# Varying a nanobody against ribonuclease VapC

The target was the bacterial ribonuclease VapC: MYLLDTNVISETRQANRADGNVRAWLNTIDPAEMYTSAIVMMELERGVLGMERKDGQQGGILRRWLEEVVKPTFKDRILPIDETTAEICARLHIPDKSPENDAWIAATAKQHGLTLATRNIKDFDHSGVKLINPFETV

The starting nanobody, numbered sequentially rather than by an antibody scheme: DVQLVESGGGLVQPGGSLRLSCAASGFAISSYSMGWFRQAPGKEREFIGAISQIDDSTFYAVSVKGRFTISRDNSKNTLYLQMNSLRPEDTAVYYCAAAHFFFENEKYYKYWGQGTLVTVSS

This is the structural model for those sequences.
């Protein structure tokens, strides 16, 4: 079972231009095994809000994708942050601080025993979370 | 009540053309990526193509690329499959279906039609 990071979800927006390895990986998994986190949803929402300010037409296209594709796909599989998440996340900042959002995402995956799917393996490789990079041959 | 209904199947000679329709009710096809699948007797169901909900870009299986064209008319809530240069191996039951997120694998498809039979023979 997998927790999909922001960059993996975003790659699927234009499916015929998506990375071939990401497409091959998606072809091997059951959508019922796909999770994401509240932090990933915040990052997606932030990106859509930013585009809506910059270019209303393009922002509208991204808004439709987020509301009509991403949210229905992950309905009931967007994992929240709680006290357990916070304890795990705090440990990821010791001895060396990590990027804050990445630490929350990794802590969510660890809490639920999920494999984190991300392009940025190096950002997580000392976290103890199970990792896969769908952008590389699997 | 969500429903997809395929029509336009029938008997056609090799080299001929046929246009399938898929009428949707209970949802707007503009909110889904729409796909076509087919199943020949004794074989697994095969993805043949899709049209993306985001930008109407199309994707086709190698076996039909250049011969089949997917389009949709959102005002009629109807998906189409134009099949040209038909071959006996195109004989199958053809299904339309609706998906979110990833449309190359049938596991991502939520709604399915009942199918329409296409027979290509002399």
């Amino acid at each position: 079972m997998y927790l999909l990071d922001t960059n993996v979800i975003s790659e699927t927006r234009q499916a015929n231009r998506a990375d071939g390895n990401v497409r091959a990986w998606l072809n091997t998994i059951d959508p019922a095994e796909m999770y994401t986190s509240a932090i990933v949803m915040m990052e997606l929402e932030r990106g859509v809000l930013g585009m809506e300010r910059k270019d209303g037409q393009q922002g509208g296209i991204l808004r439709r994708w987020l509301e009509e594709v991403v949210k229905p796909t992950f309905k009931d599989r967007i994992l929240p942050i709680d006290e357990t998440t916070a304890e795990i996340c705090a440990r990821l900042h010791i001895p060396d601080k990590s990027p804050e959002n990445d630490a929350w995402i990794a802590a969510t995956a660890k809490q639920h025993g999920l494999t984190l799917a991300t392009r940025n393996i190096k950002d997580f490789d000392h976290s103890g979370v199970k990792l896969i990079n769908p952008f590389e041959t699997v | 009540d969500v429903q997809l209904v395929e029509s336009g199947g029938g008997l056609v000679q090799p080299g001929g053309s046929l246009r399938l329709s898929c009428a949707a009710s209970g949802f707007a096809i503009s909110s889904y990526s729409m796909g076509w699948f087919r199943q020949a007797p004794g074989k697994e169901r095969e993805f043949i193509g899709a049209i993306s909900q985001i930008d109407d870009s199309t994707f086709y299986a190698v076996s039909v690329k250049g011969r089949f064209t997917i389009s949709r008319d959102n005002s009629k809530n109807t998906l189409y499959l134009q099949m040209n240069s038909l071959r006996p191996e195109d004989t199958a039951v053809y299904y339309c279906a609706a998906a979110h997120f990833f449309f190359e694998n049938e596991k991502y498809y939520k709604y399915w039609g009942q199918g329409t039979l296409v027979t290509v023979s002399s």

Every structure and change in binding below was computed by a model, not measured.

## Trial 1: F102P

The binder's Phe102, in CDR3, lay against target helix residues Arg23, Leu26 and Asn27. With proline there, predicted affinity was higher, and this variant became the running best. Pro102 touched the target's Ala15 instead, while the binder's Phe59 gained contact with target Ala15 and Asn16. Proline restricts the backbone and may have favored a better-fitting loop shape.

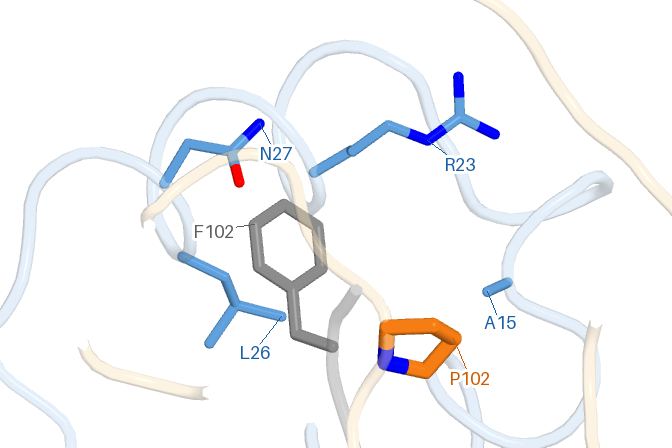
F102P beside target Ala15, Arg23, Leu26 and Asn27, with the old side chain gray, the new one orange and the target's residues blue. Only one of the repeated predictions is pictured each time, with dashes for its possible hydrogen bonds; only those that persist from model to model count as bonds in the text.

## Trial 2: I54V/E104L

In the binder's CDR2, Ile54 rested on target Arg64, Trp65 and Val69; in CDR3, Glu104 touched target Asn27 and hydrogen-bonded to it through the backbone. The paired swaps were expected to reduce affinity greatly. Val54 kept Trp65 and made a backbone hydrogen bond to Arg64 but lost Val69, while Leu104 preserved the Asn27 contacts. Thinner packing or the lost charge could have been responsible, as neither swap was tested alone.

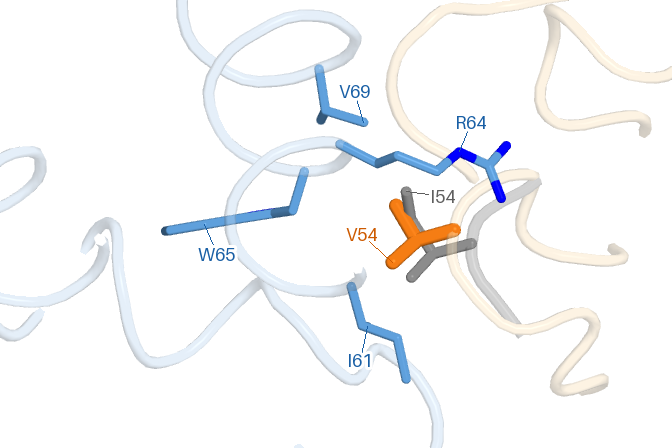
I54V with target Ile61, Arg64, Trp65 and Val69.

## Trial 3: K107V

Lys107 of the binder's CDR3 lay along target Asp30 and Pro31, forming a salt bridge with the aspartate. Valine gave a far lower predicted affinity. It reached only Pro31, and the binder's Asn105 lost its hydrogen bond to target Ile29. A short, uncharged side chain probably suited this acidic spot poorly.

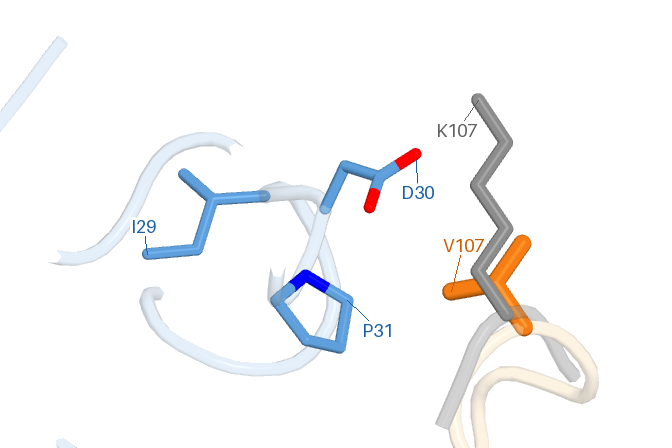
K107V with target Ile29, Asp30 and Pro31.

## Trial 4: N105T

The binder's Asn105, also in CDR3, sat against target Asn27 and hydrogen-bonded to the target backbone at Asn27 and Ile29. The threonine variant was expected to be a much weaker binder. Thr105 still bonded to Asn27 but not to Ile29, suggesting that polarity was not enough without the reach and geometry of asparagine's amide.

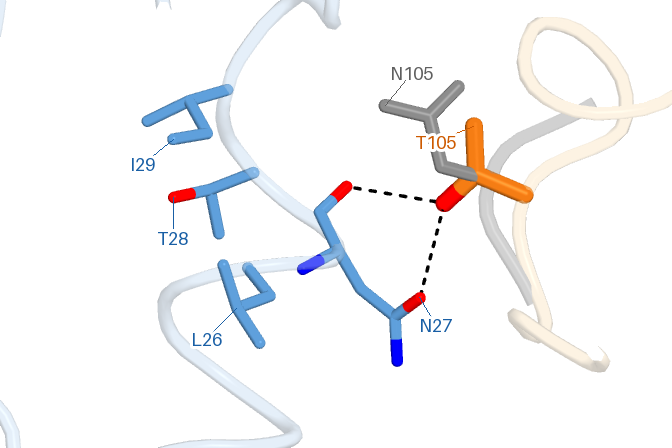
N105T with target Leu26, Asn27, Thr28 and Ile29.

## Trial 5: I29L/F101L

The binder's Ile29, in CDR1, had no lasting contact with the target, whereas its CDR3 residue Phe101 nestled among target Thr12, Met34, Val69, Thr73 and Phe74. Together the swaps were expected to enhance affinity, and both joined the running best. Leu29 stayed off the target, and Leu101 touched only Val69 and Thr73. The reduced contact did not explain the gain, and neither swap could be credited alone.

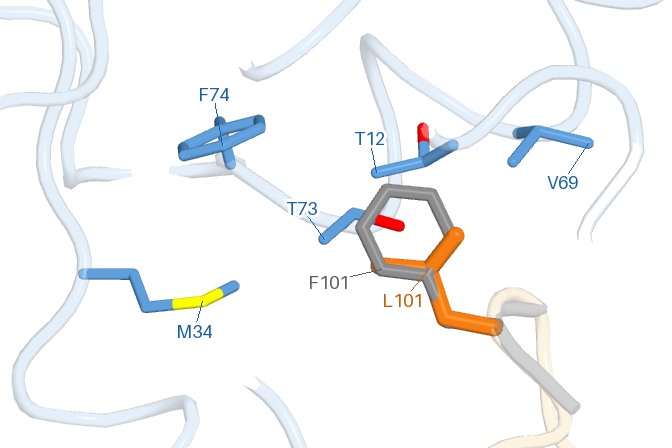
F101L with target Thr12, Met34, Val69, Thr73 and Phe74.

## Trial 6: Q53N

Gln53, in the binder's CDR2, leaned on target Val69 and hydrogen-bonded through its backbone to target Arg64. Shortening it to asparagine left predicted affinity about the same, so the running best stood. Asn53 kept the backbone bond and lost Val69, implying that this side-chain contact contributed little.

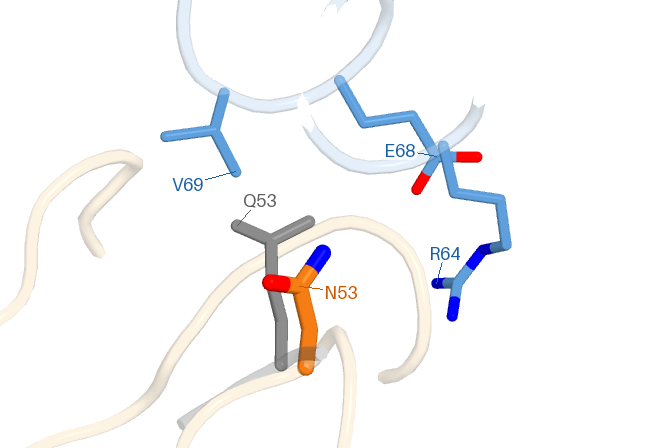
Q53N with target Arg64, Glu68 and Val69.

## Trial 7: F103N

The ring of the binder's Phe103, in CDR3, spanned target Thr12, Ala15, Arg23 and Leu26. Predicted affinity was lower with asparagine. Asn103 only grazed target Leu26 and Asn27, and the binder's neighboring Pro102 came away from Ala15. A small polar amide probably could not cover the surface that the nonpolar ring had covered.

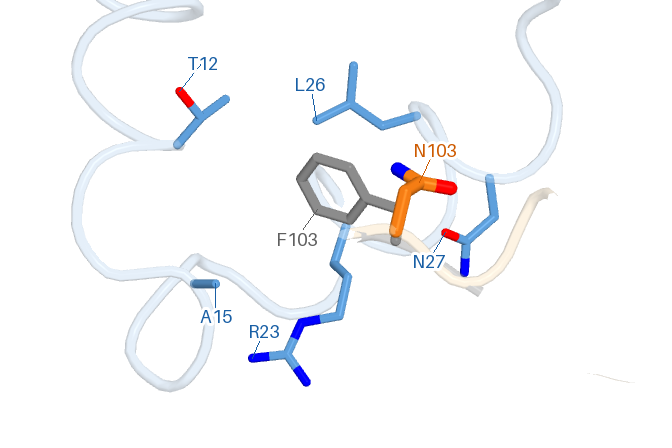
F103N with target Thr12, Ala15, Arg23, Leu26 and Asn27.

## Trial 8: N105D

This swap put a carboxylate in place of the amide of the binder's Asn105, which bonded to the target backbone at Asn27 and Ile29. It was expected to reduce affinity sharply. Asp105 still touched Asn27 and bonded to it through its own backbone, but the side-chain bonds vanished, as did the salt bridge from binder Lys107 to target Asp30. The likely reason was that charged aspartate, despite its similar shape, cannot donate hydrogen bonds to backbone carbonyls.

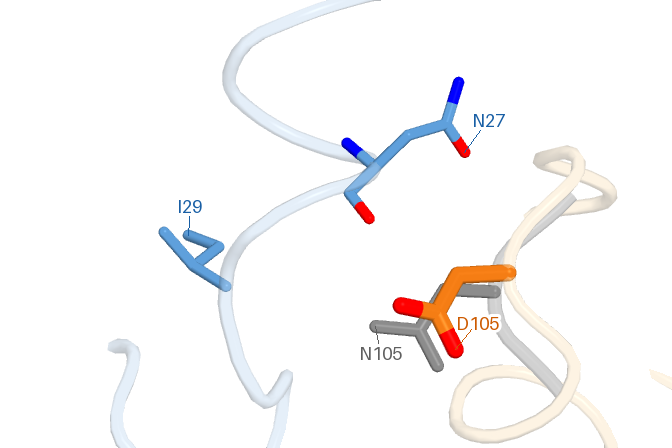
N105D with target Asn27 and Ile29.

## Trial 9: D55T

The binder's Asp55, in CDR2, only brushed target Gln14. With threonine, predicted affinity was essentially unchanged, and the swap was not kept. Thr55 had no persistent partner on the target, consistent with a peripheral position whose charge mattered little.

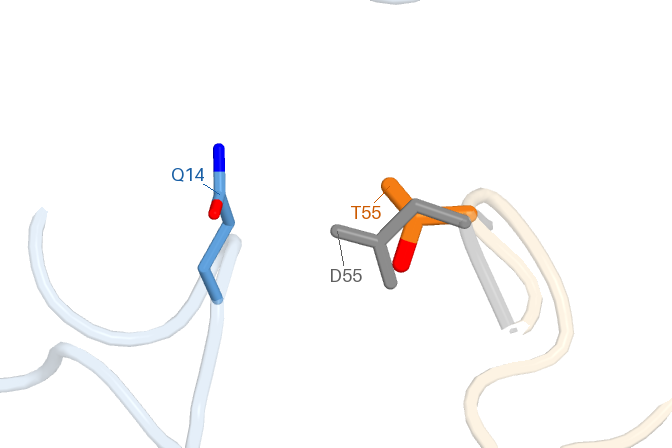
D55T with target Gln14.

## Trial 10: K110I

Lys110, late in the binder's CDR3, made no sustained contact with the target. The isoleucine variant was expected to bind about as well as the running best, which stayed in place. Ile110 was likewise clear of the interface, probably why trading charge for hydrophobicity had so little effect.

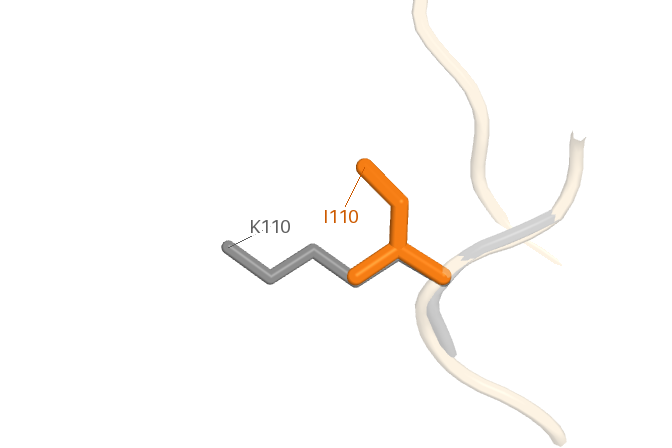
K110I, with no target residue near enough to draw.

## Trial 11: Y108W

The binder's Tyr108, in CDR3, covered target Leu26, Pro31 and Met34 and hydrogen-bonded to the Leu26 backbone. Tryptophan was expected to make a weaker binder. Trp108 kept those contacts, but the binder's Phe103, Asn105 and Lys107 lost contacts with target Arg23, Ile29 and Pro31, respectively. The larger ring may have fitted only by displacing the rest of the loop.

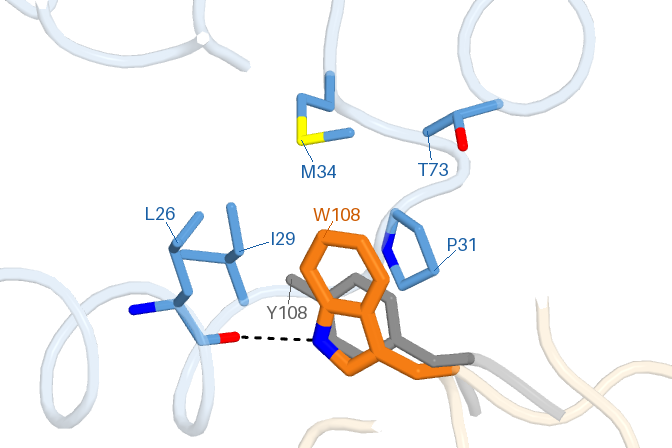
Y108W with target Leu26, Ile29, Pro31, Met34 and Thr73.

## Trial 12: S57G/N105D

The binder's Ser57, in CDR2, hydrogen-bonded to target Asn16, and its Asn105 to the target backbone at Asn27 and Ile29. Swapping both lowered predicted affinity. Gly57 scarcely reached Asn16, and Asp105 retained only its own backbone's bond to Asn27. The missing amide was again the likely cost. The drop was smaller than with N105D alone, a difference the contacts did not clearly explain.

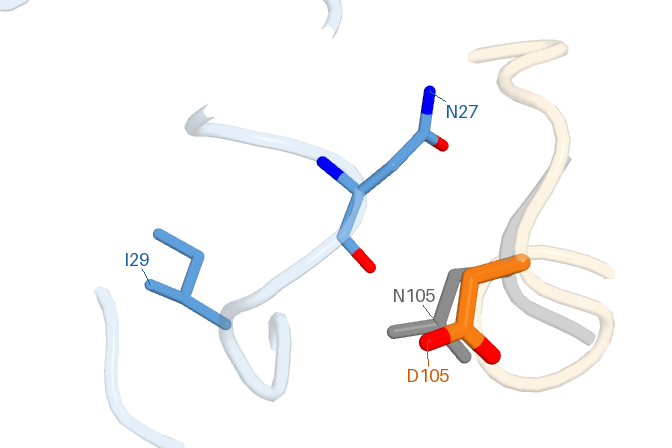
N105D, from the paired swap, with target Asn27 and Ile29.

## Trial 13: Y108T

Here threonine replaced the binder's Tyr108, the ring lying over target Leu26, Pro31 and Met34. Predicted affinity was far lower. Thr108 touched only Pro31 and made no hydrogen bond to Leu26. Although it also carried a hydroxyl, it was probably too short to fill this hydrophobic patch.

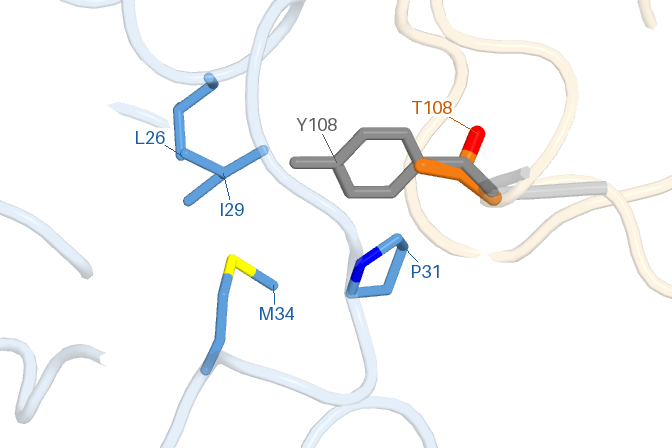
Y108T with target Leu26, Ile29, Pro31 and Met34.

## Trial 14: Y108M

Methionine next took the place of the binder's Tyr108 against target Leu26, Pro31 and Met34. The variant was expected to be a stronger binder and became the running best. Met108 held Leu26 and Pro31 but gave up Met34 and the hydrogen bond to the Leu26 backbone, which the binder's Asn105 now bonded instead. The binder's Phe103 also reached target Ala18. A long, flexible, nonpolar chain may have covered the patch while leaving its neighbors room to settle.

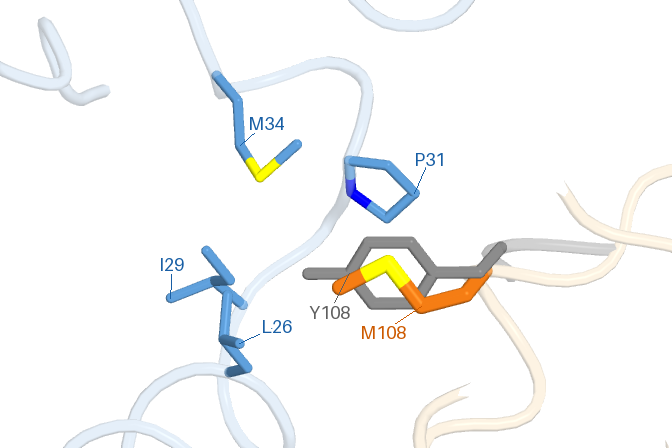
Y108M with target Leu26, Ile29, Pro31 and Met34.

## Trial 15: F103M

In the running best, the binder's Phe103 contacted target Thr12, Ala15, Ala18 and Leu26. The swap to methionine was expected to reduce affinity. Met103 kept only Leu26, and the binder's Asn105 lost its bond to that residue's backbone. Taken with F103N, this suggested that the site favored a broad ring, and that hydrophobicity alone was insufficient.

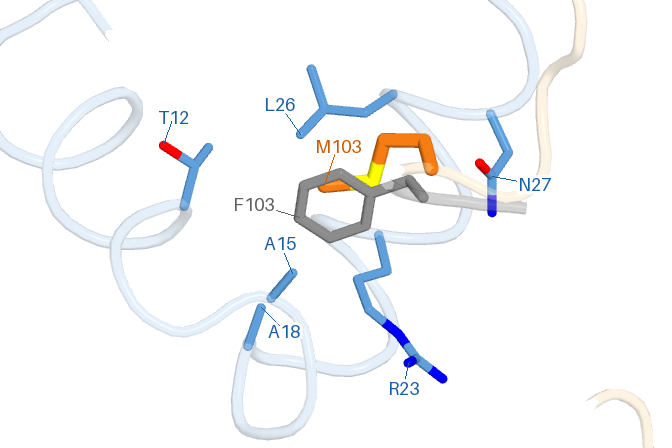
F103M with target Thr12, Ala15, Ala18, Arg23, Leu26 and Asn27.

## Trial 16: M108S

The binder's Met108, resting on target Leu26 and Pro31, was changed to serine. The result was a much lower predicted affinity. Ser108 lost Leu26 and only skimmed Pro31. Like threonine, this small polar residue probably left the patch largely uncovered.

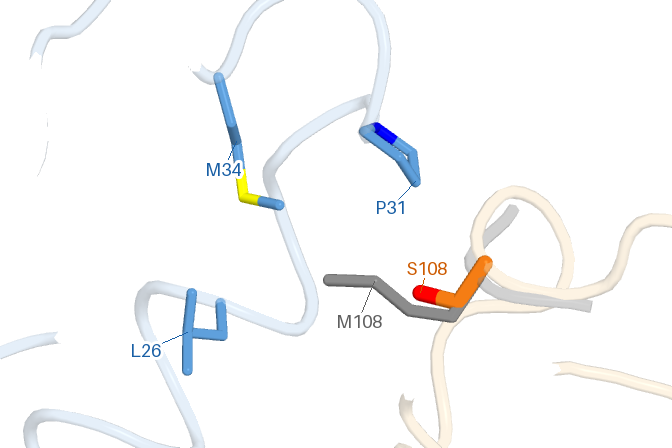
M108S with target Leu26, Pro31 and Met34.

## What the predictions favored

The best design overall came from trial 14 and carried I29L/F101L/F102P/Y108M. Its predicted affinity was far higher than the starting nanobody's, and its interface was modelled with confidence.

Its sequence was: DVQLVESGGGLVQPGGSLRLSCAASGFALSSYSMGWFRQAPGKEREFIGAISQIDDSTFYAVSVKGRFTISRDNSKNTLYLQMNSLRPEDTAVYYCAAAHLPFENEKMYKYWGQGTLVTVSS

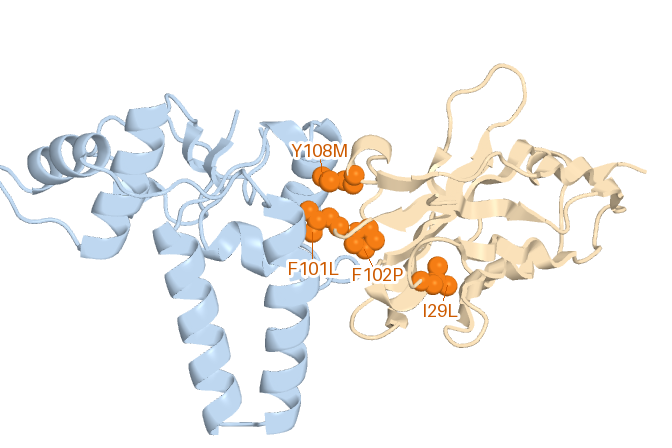
The final complex, with the target pale blue, the binder pale orange and side chains that differ from the start as orange spheres.

The binder's CDR3 carried most of the interface. Its His100 and Leu101 lay on the target helix bearing Val69, Pro72 and Thr73, and its Glu104 formed a salt bridge with target Arg23. From CDR2, Ile54 met target Arg64, Trp65 and Val69, and Phe59 met target Ala15 and Asn16.

On the binder, the predictions favored proline over phenylalanine at 102, an aromatic ring at 103, an amide at 105 to bond with the target backbone, and lysine at 107 near target Asp30. At binder position 108 they favored a long, flexible, nonpolar side chain over target Leu26 and Pro31. The binder's leucines at 29 and 101 were supported only as a pair, as was keeping its Ile54 and Glu104, while positions 53, 55 and 110 tolerated the swaps tried. The changes to avoid, by these predictions, were removing the ring at 103, replacing the amide at 105, putting a short uncharged residue at 107, and making 108 either small and polar or as bulky as tryptophan.